# A minibinder for an IS110-like transposase domain: reading the interface one mutation at a time

Target, transposase IS110-like N-terminal domain-containing protein from Hymenobacteraceae: MEKPINPQAPSFMLGIDVSNDSLDVCLIRVSDGRQLCHKLNNNPSGFRRMKAWLKQHGCEAGADTLCCMEHTGMYTRQLVHYLLARGVHVWLESALQIKRSVGMVRGKDDKVDAQRIARYALLHQQEAQCLSLSGVTLERLKD

Starting binder, a 69-residue minibinder: SDAEEARELFRALLRVATSPADRRSVADYLGEQGRFVASFDGDFTREELGRLAVLYLEAAAEMILERRQ

Predicted starting complex, target first:
């Protein structure tokens, strides 16, 4: 019997602030809280660069990572599927919930930035609601 | 395997997406996702491609099932 693949506490938190054209990413290493941020294009080239950047910093960009993003509608769909296919734990959360946890926007005009999203994930990871690959859709189709 | 599940999903999806509008919507969606995957120029493993196929077919099916509600 193989060792079970535990749904272990991730070694990295990844916060992503997704825009139409760009991704702002913030990586937090759970062991020591070290934080690194980067900006990428929201396209396949940017996703490949994100993968390389994460690996450069010791993150496998797979099961070792809990990625949190706020709901942003159509701009996140391809990214979410990319991350899920790689085995990343993906958690979509409301902007309001994140703001309540990590404090007031200080002079910013816009949504919660990647740093605050990553910190939110770090603080609340035991309550994460991760997306899953599911057989439920196939069951419904077979009705 | 993921590849087998994707094939089952595709067959099941075709059984419910019977109208021309549903068929067009599914074709447009899957075509867009296929072009997206192709733009990675082989960067996905076979296992990752299988997972993507399942994800895309589930999303297409959900699109059709939601319209029936």
């Amino acid at each position: 019997m193989e060792k079970p693949i535990n749904p272990q506490a991730p070694s990295f938190m990844l916060g992503i602030d997704v825009s139409n054209d760009s991704l702002d990413v913030c990586l937090i290493r759970v062991s020591d809280g070290r934080q690194l941020c980067h900006k990428l294009n929201n396209n396949p080239s940017g996703f490949r660069r994100m993968k390389a950047w994460l690996k450069q910093h010791g993150c496998e960009a797979g099961a070792d990572t809990l990625c949190c993003m706020e709901h942003t509608g159509m701009y996140t769909r391809q990214l979410v599927h990319y991350l899920l296919a790689r085995g990343v734990h993906v958690w979509l959360e409301s902007a309001l919930q994140i703001k309540r946890s990590v404090g007031m926007v200080r002079g910013k005009d816009d949504k919660v930035d990647a740093q605050r999203i990553a910190r939110y994930a770090l603080l609340h990871q035991q309550e994460a609601q991760c997306l899953s690959l599911s057989g439920v859709t196939l069951e419904r189709l077979k009705d | 395997s993921d590849a087998e599940e994707a094939r089952e999903l595709f067959r099941a999806l075709l059984r419910v997406a019977t109208s021309p509008a549903d068929r067009r919507s599914v074709a447009d969606y899957l075509g867009e996702q296929g072009r997206f995957v192709a733009s990675f120029d082989g960067d996905f493993t076979r296992e990752e491609l299988g997972r993507l196929a399942v994800l895309y077919l589930e999303a297409a099916a959900e699109m059709i099932l939601e319209r029936r509600q």

## The site and the starting contacts

IS110-family transposases are enzymes that move DNA segments within genomes. The site here has three neighboring parts. One is a helix carrying the target's P44, F47 and R48. The next is a helix running from R77 to R86, with H81, Y82, L84 and A85 along it and G87 just beyond. The third is L133 and S134 in a loop, followed by a helix with T137, L138, R140, L141 and K142.

The binder is a bundle of three helices. In the starting design, helix 1 meets the target's L138 and L141, helix 2 meets P44, F47 and R48, and helix 3 lies along H81, A85, L133 and T137. The loop between helices 2 and 3 sits near R48, K51 and Y82.

Nothing here was measured in a laboratory: the structures are computed, and each effect is judged by how confidently a prediction model scores the interface. Each mutant is compared with the template, the best design so far.

## The loop after helix 2, and leucines on helices 1 and 3

What happens with D43E, which lengthens an acidic side chain in the binder's loop? In the template, D43 packs against the target's R48 and forms a salt bridge with K51.

Prediction: the mutant ranks about level with the template, which stays as it is. E43 still lies against R48 but no longer pairs with K51, and the binder's E8, far from the mutation, loses its salt bridge with K142. The negative charge is kept, which probably explains why so little changes.

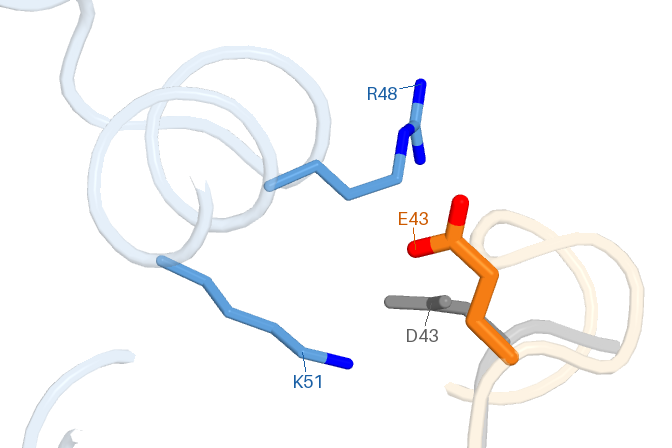
Close-up of D43E beside the target's R48 and K51, with the old side chain in gray, the new one in orange and the target's residues in blue. Dashes in these pictures mark polar contacts in a single prediction; a bond that most other predictions lack is treated as absent in the text.

Can a histidine replace a leucine in the middle of helix 3? The mutation is L55H, and L55 packs on the target's H81, L84 and L133.

Prediction: the modelled interface deteriorates badly, and the template is kept. The model no longer settles on a reliable placement, so H55 has no contacts worth reading. A likely reason is that a more polar ring is a poor substitute for leucine against L84 and L133.

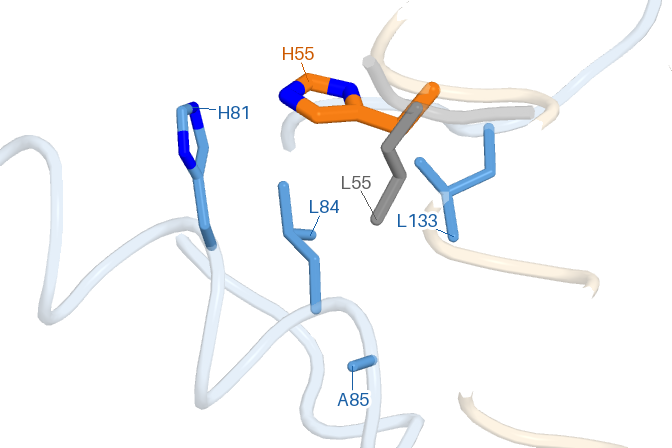
Close-up of L55H with the target's H81, L84, A85 and L133.

What does L13K do on helix 1, where L13 only grazes the target's L141?

Prediction: this mutant is computed to be highly unfavorable, and L13 stays. No dependable pose emerges. So slight a target contact hardly explains so large a drop; perhaps the leucine matters more to the binder's own packing, where a charged lysine would be unwelcome.

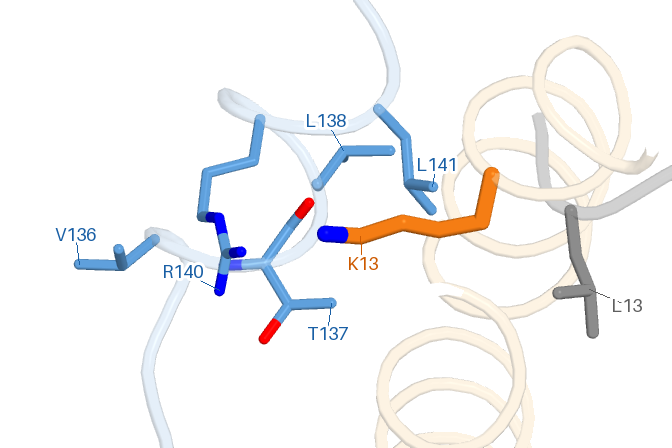
L13K laid onto the earlier design's pose, near the target's V136, T137, L138, R140 and L141.

And L52N, on helix 3? L52 packs on the target's H81 and A85.

Prediction: the mutant ranks far worse, and the template is unchanged. Again the binder is not placed with confidence. Asparagine is polar where leucine offered a greasy surface to A85, which is the probable cause.

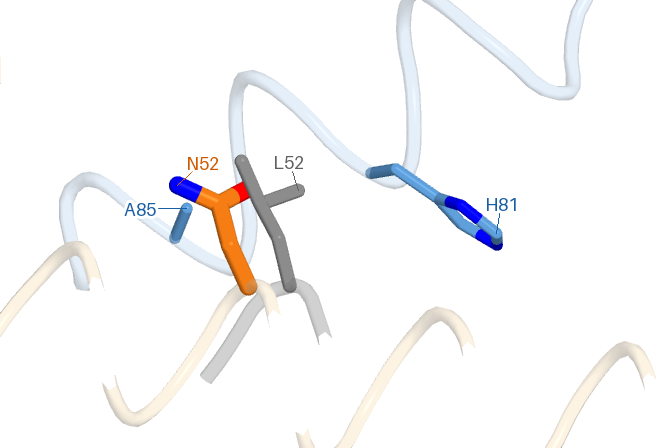
Close-up of L52N with the target's H81 and A85.

## Polar positions on helices 2 and 3

Now two mutations arrive together: S39D on helix 2 and E62R on helix 3. S39 packs on the target's P44, and its backbone hydrogen-bonds to R48; E62 hydrogen-bonds to T137. Does the pair help?

Prediction: the modelled interface deteriorates, and neither mutation is carried forward. Yet D39 and R62 keep all of those contacts, so the contacts do not explain the result. R62 does bring positive charge to a region that already holds R140 and K142, but the pair was tried only together and the blame cannot be divided.

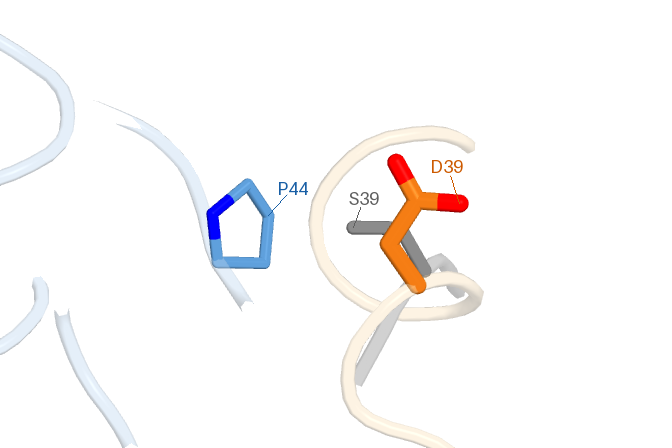
Close-up of S39D with the target's P44.

What if a charged side chain on helix 3 is cut back to a methyl group? The mutation is E58A, and E58 packs on the target's T137.

Prediction: the modelled interface improves, and A58 joins the template. A58 touches both S134 and T137. Nearby, the binder's E5 gains a hydrogen bond to S134, V54 reaches S134 and E62 packs on T137, while E8 loses its contact with L138 and its salt bridge with K142. A small, uncharged side chain seems to suit this close contact better than glutamate.

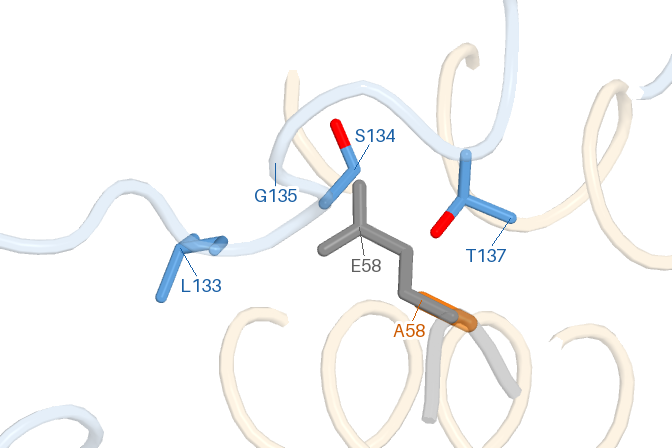
Close-up of E58A with the target's L133, S134, G135 and T137.

Next come D43W in the loop and A58N on helix 3, made together. In the present template D43 forms a salt bridge with the target's K51, and A58 packs on S134 and T137. What follows?

Prediction: the double mutant ranks far worse, and both mutations are dropped. Neither new residue has a trustworthy position. Tryptophan gives up the charge that faced K51, and asparagine is bulkier and more polar than alanine; either could be at fault, and this mutant cannot say which.

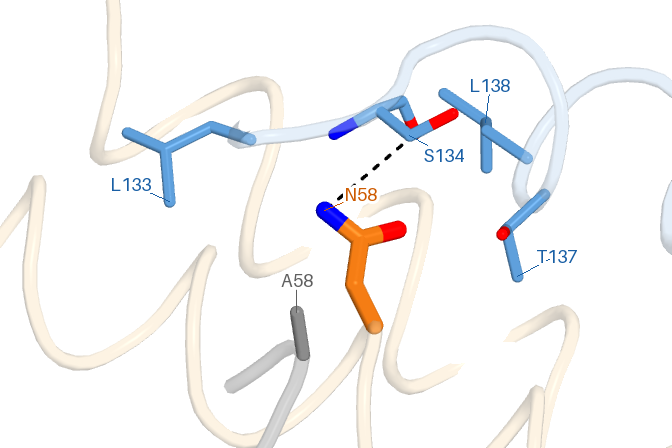
Close-up of A58N with the target's L133, S134, T137 and L138.

## Helix 3 from L52 to L65, and the start of helix 1

Is a smaller greasy residue enough at position 52? The mutation is L52V, and in this template L52 packs on the target's A85.

Prediction: the mutant ranks worse, though the fall is not among the largest, and L52 stays. V52 only brushes A85, while the binder's R51 picks up a contact with G87. Valine is nonpolar like leucine but smaller, so it probably fills the space less well.

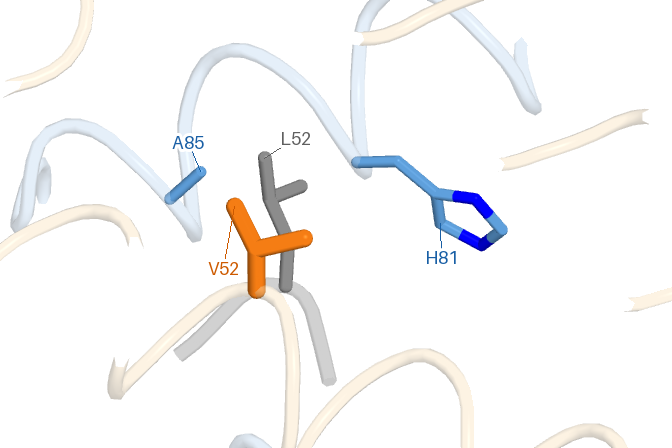
Close-up of L52V with the target's H81 and A85.

What does E5H do near the start of helix 1? E5 hydrogen-bonds to the target's S134 and packs on L138.

Prediction: there is no real change, and the template keeps E5. H5 retains the hydrogen bond to S134 but not the contact with L138, and the binder's V54 loses its hold on S134. Since histidine can also hydrogen-bond, the surviving link may offset the lost packing.

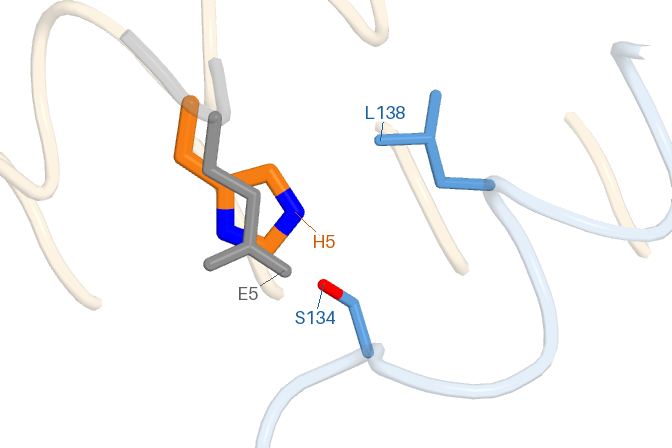
Close-up of E5H with the target's S134 and L138.

Toward the end of helix 3, L65 packs on the target's R140 and L141. What does L65K do?

Prediction: the modelled interface deteriorates severely, and L65 is retained. K65 hardly meets R140 or L141, and the contacts of E5, V54 and A58 with S134 disappear as well. Lysine probably fails here because it sets a positive charge beside R140 and gives L141 a poorer greasy partner.

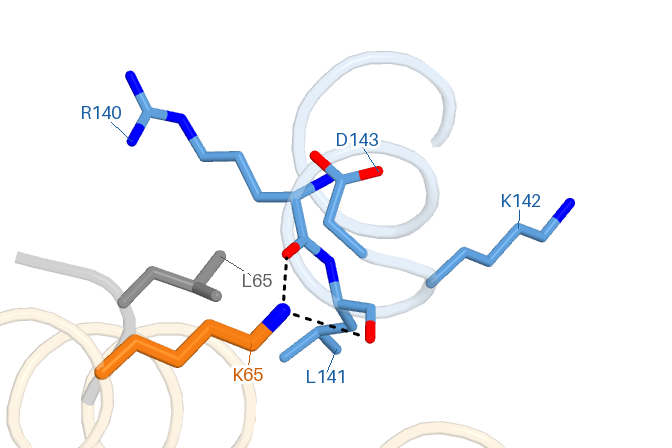
Close-up of L65K with the target's R140, L141, K142 and D143.

## The aromatic residues of helix 2, and their neighbors

F40 on helix 2 packs on four target residues: P44, F47, R48 and Y82. What becomes of the interface with F40N?

Prediction: it is computed to be far less favorable, and F40 stays. N40 hydrogen-bonds to R48 and packs on it, but P44, F47 and Y82 are left without this partner. Elsewhere E8 regains L138 and D43 packs on R48, while V54 loses S134. One polar link apparently does not repay the loss of a broad aromatic surface.

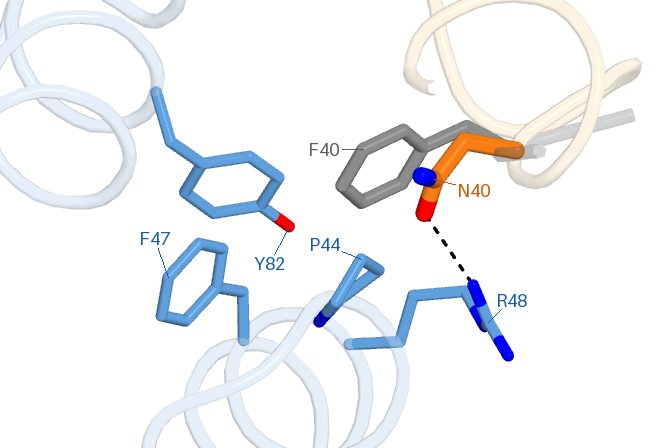
Close-up of F40N with the target's P44, F47, R48 and Y82.

D43E returns, now on the template with A58 and together with Y56F on helix 3. D43 forms a salt bridge with the target's K51, and Y56 packs on H81. Better or worse?

Prediction: the double mutant ranks better, and both mutations enter the template. E43 now packs on R48 and forms its salt bridge there instead of with K51. F56 still packs on H81, and E48 no longer packs on R86. Pairing acid with arginine is sound chemistry, and so is phenylalanine against histidine, but the gain belongs to the pair. D43E alone made little difference on the starting design, a different background.

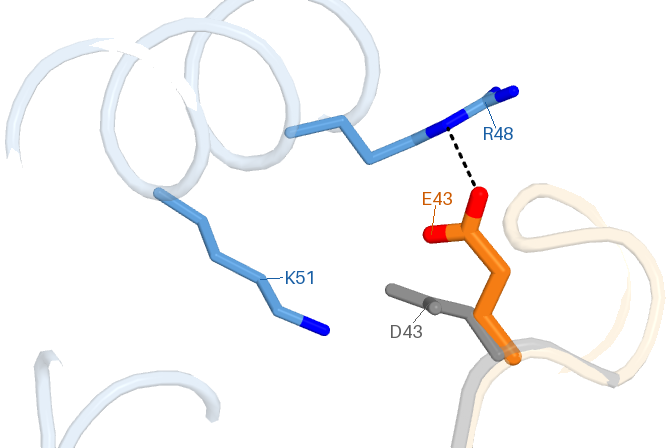
Close-up of D43E with the target's R48 and K51.

F36, also on helix 2, packs on the target's P44, F47 and Q78. What does F36E do?

Prediction: the mutant ranks far worse, and F36 remains. The model finds no placement it can stand behind. Glutamate puts a negative charge where P44 and F47 had a large nonpolar ring, a likely reason for the collapse.

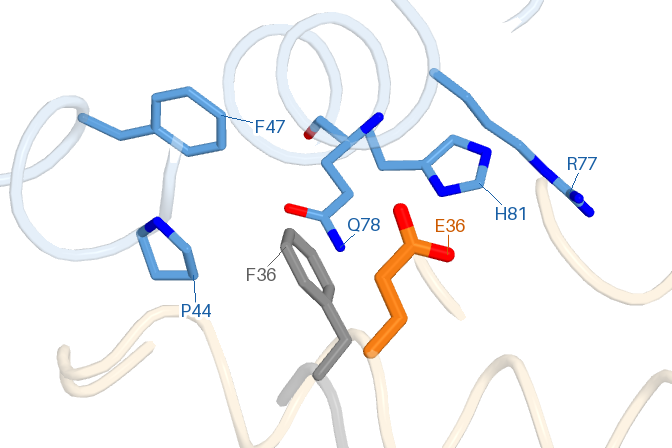
Close-up of F36E with the target's P44, F47, R77, Q78 and H81.

On helix 1, E8 packs on the target's L138. Does a greasy side chain do better there, as E8V?

Prediction: the mutant and the template rank about equally, so E8 stays. V8 scarcely reaches L138. Valine matches leucine in polarity but is shorter than glutamate, which may be why nothing is gained.

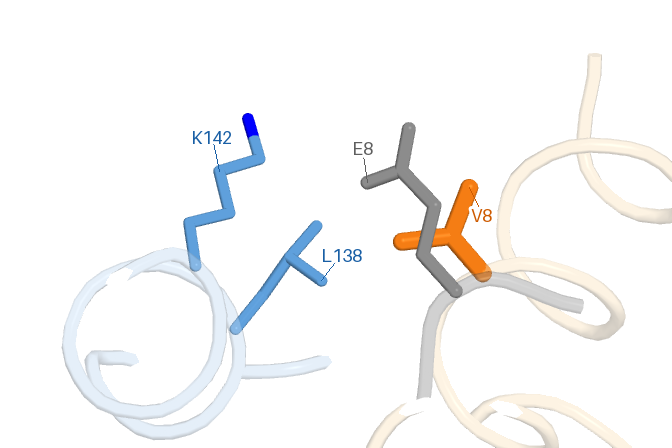
Close-up of E8V with the target's L138 and K142.

Two mutations come together again: F36N on helix 2 and A58G on helix 3. F36 packs on the target's P44, F47 and Q78; A58 packs on S134 and T137. What is the combined effect?

Prediction: the modelled interface deteriorates greatly, and neither mutation is kept. No reliable pose remains for either residue. Asparagine removes the aromatic surface and glycine removes a methyl group, but this mutant alone does not show how much each contributes.

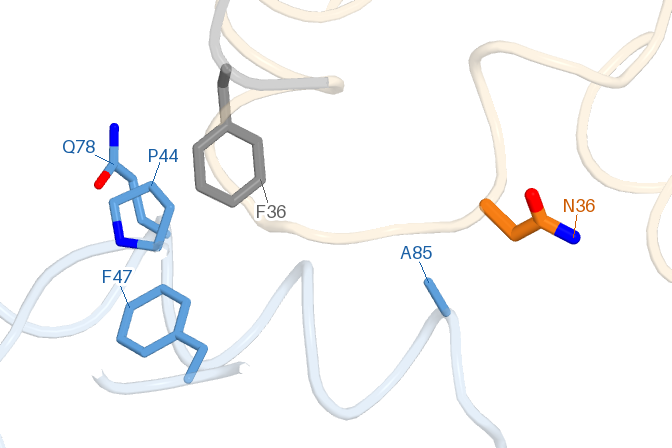
F36N laid onto the earlier design's pose, with the target's P44, F47, Q78 and A85.

## Fine adjustments on helix 3, and helix 2 once more

L52 packs on the target's H81 and A85. What does L52T do, with a side chain that is smaller and partly polar?

Prediction: the mutant is computed to be far less favorable, and L52 is kept. T52 just grazes A85 and loses H81, although the binder's Y29 gains a hydrogen bond to R77. Threonine is both smaller and more polar than leucine, so it probably suits A85 poorly on both counts.

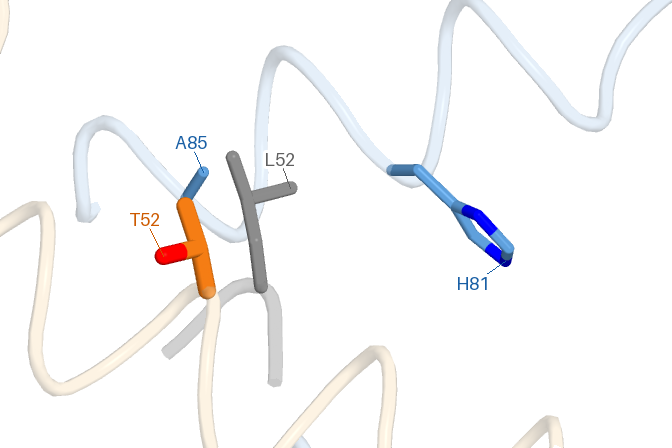
Close-up of L52T with the target's H81 and A85.

A59 sits on helix 3 with only light contact to the target's R77 and H81. Does A59S matter?

Prediction: the mutant ranks better, and S59 becomes part of the template. Oddly, S59 touches even less, with only a faint contact to H81. The contacts do not explain the gain.

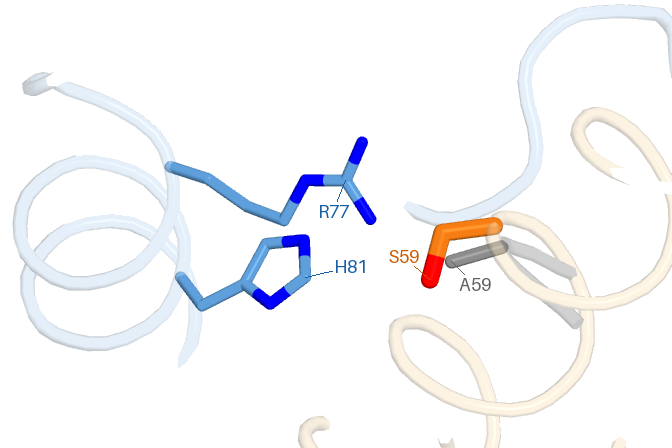
Close-up of A59S with the target's R77 and H81.

What does F36N do by itself? F36 still packs on the target's P44, F47 and Q78.

Prediction: the mutant ranks far worse, and F36 stays. Confidence in the pose is lost once more. Removing the aromatic ring is thus enough for a large drop, which leaves the share of A58G in the earlier pair unknown.

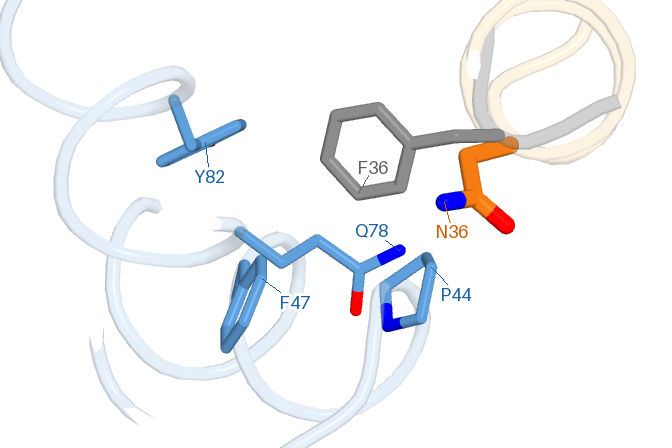
Close-up of F36N with the target's P44, F47, Q78 and Y82.

Finally for helix 2, consider F40S. F40 packs on the target's P44, F47, R48 and Y82.

Prediction: the modelled interface deteriorates, and F40 is retained. S40 barely meets P44 and R48. The neighbors rearrange: F36 reaches Y82, the backbone of S39 hydrogen-bonds to R48, and E43 trades its salt bridge with R48 for one with K51. S39 loses P44, and V54 loses S134. Serine is small and polar, so it likely cannot replace the ring's nonpolar surface.

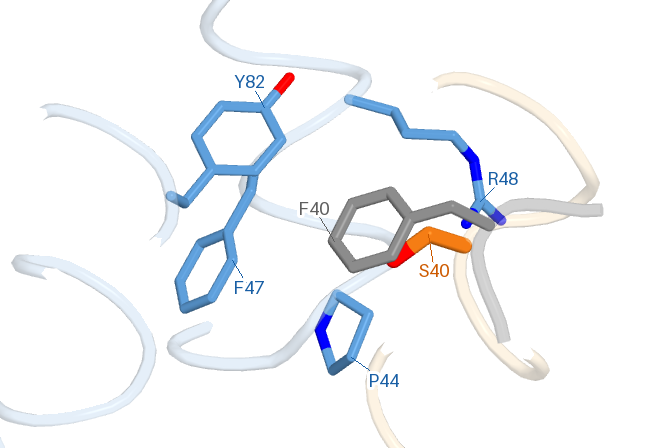
Close-up of F40S with the target's P44, F47, R48 and Y82.

## The finished design

The best design is the template carrying E58A, D43E, Y56F and A59S. It ranks far better than the starting design, and its predicted interface is confident. Whether it binds in reality is unknown.

Final binder: SDAEEARELFRALLRVATSPADRRSVADYLGEQGRFVASFDGEFTREELGRLAVLFLASAAEMILERRQ

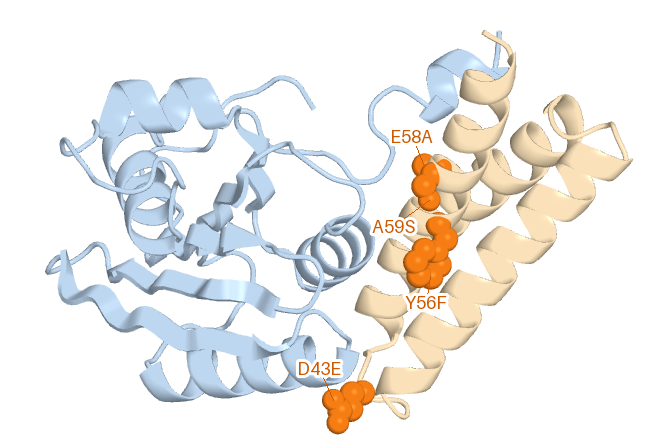
The whole final complex, with the target in pale blue, the binder in pale orange and the side chains that differ from the start as orange spheres.

## What this target wants from a binder

The predictions favor a greasy core. On helix 2, positions 36 and 40 call for phenylalanine against the target's P44 and F47; the polar or charged replacements tried there all rank worse. On helix 3, leucine is favored at 52, 55 and 65. Position 52 is the best tested: valine costs less than asparagine or threonine, so both size and greasiness seem to count. L13 on helix 1 also appears worth keeping, though its target contact is slight.

Near S134 and T137, position 58 favors a small, nonpolar alanine over glutamate. Asparagine and glycine were tried there only alongside other mutations, so their own effects remain open.

At the edges, charge can help. An acid at 43 suits R48 and K51, and glutamate is favored together with F56, though the two were never separated in that template. Positions 5 and 8 tolerate the single changes tried. Serine at 59 is favored for reasons the contacts do not show.

What the predictions advise against is a polar or charged side chain in place of the central phenylalanines and leucines, and lysine beside R140. The pairing of S39D with E62R is also disfavored, with the cause unresolved.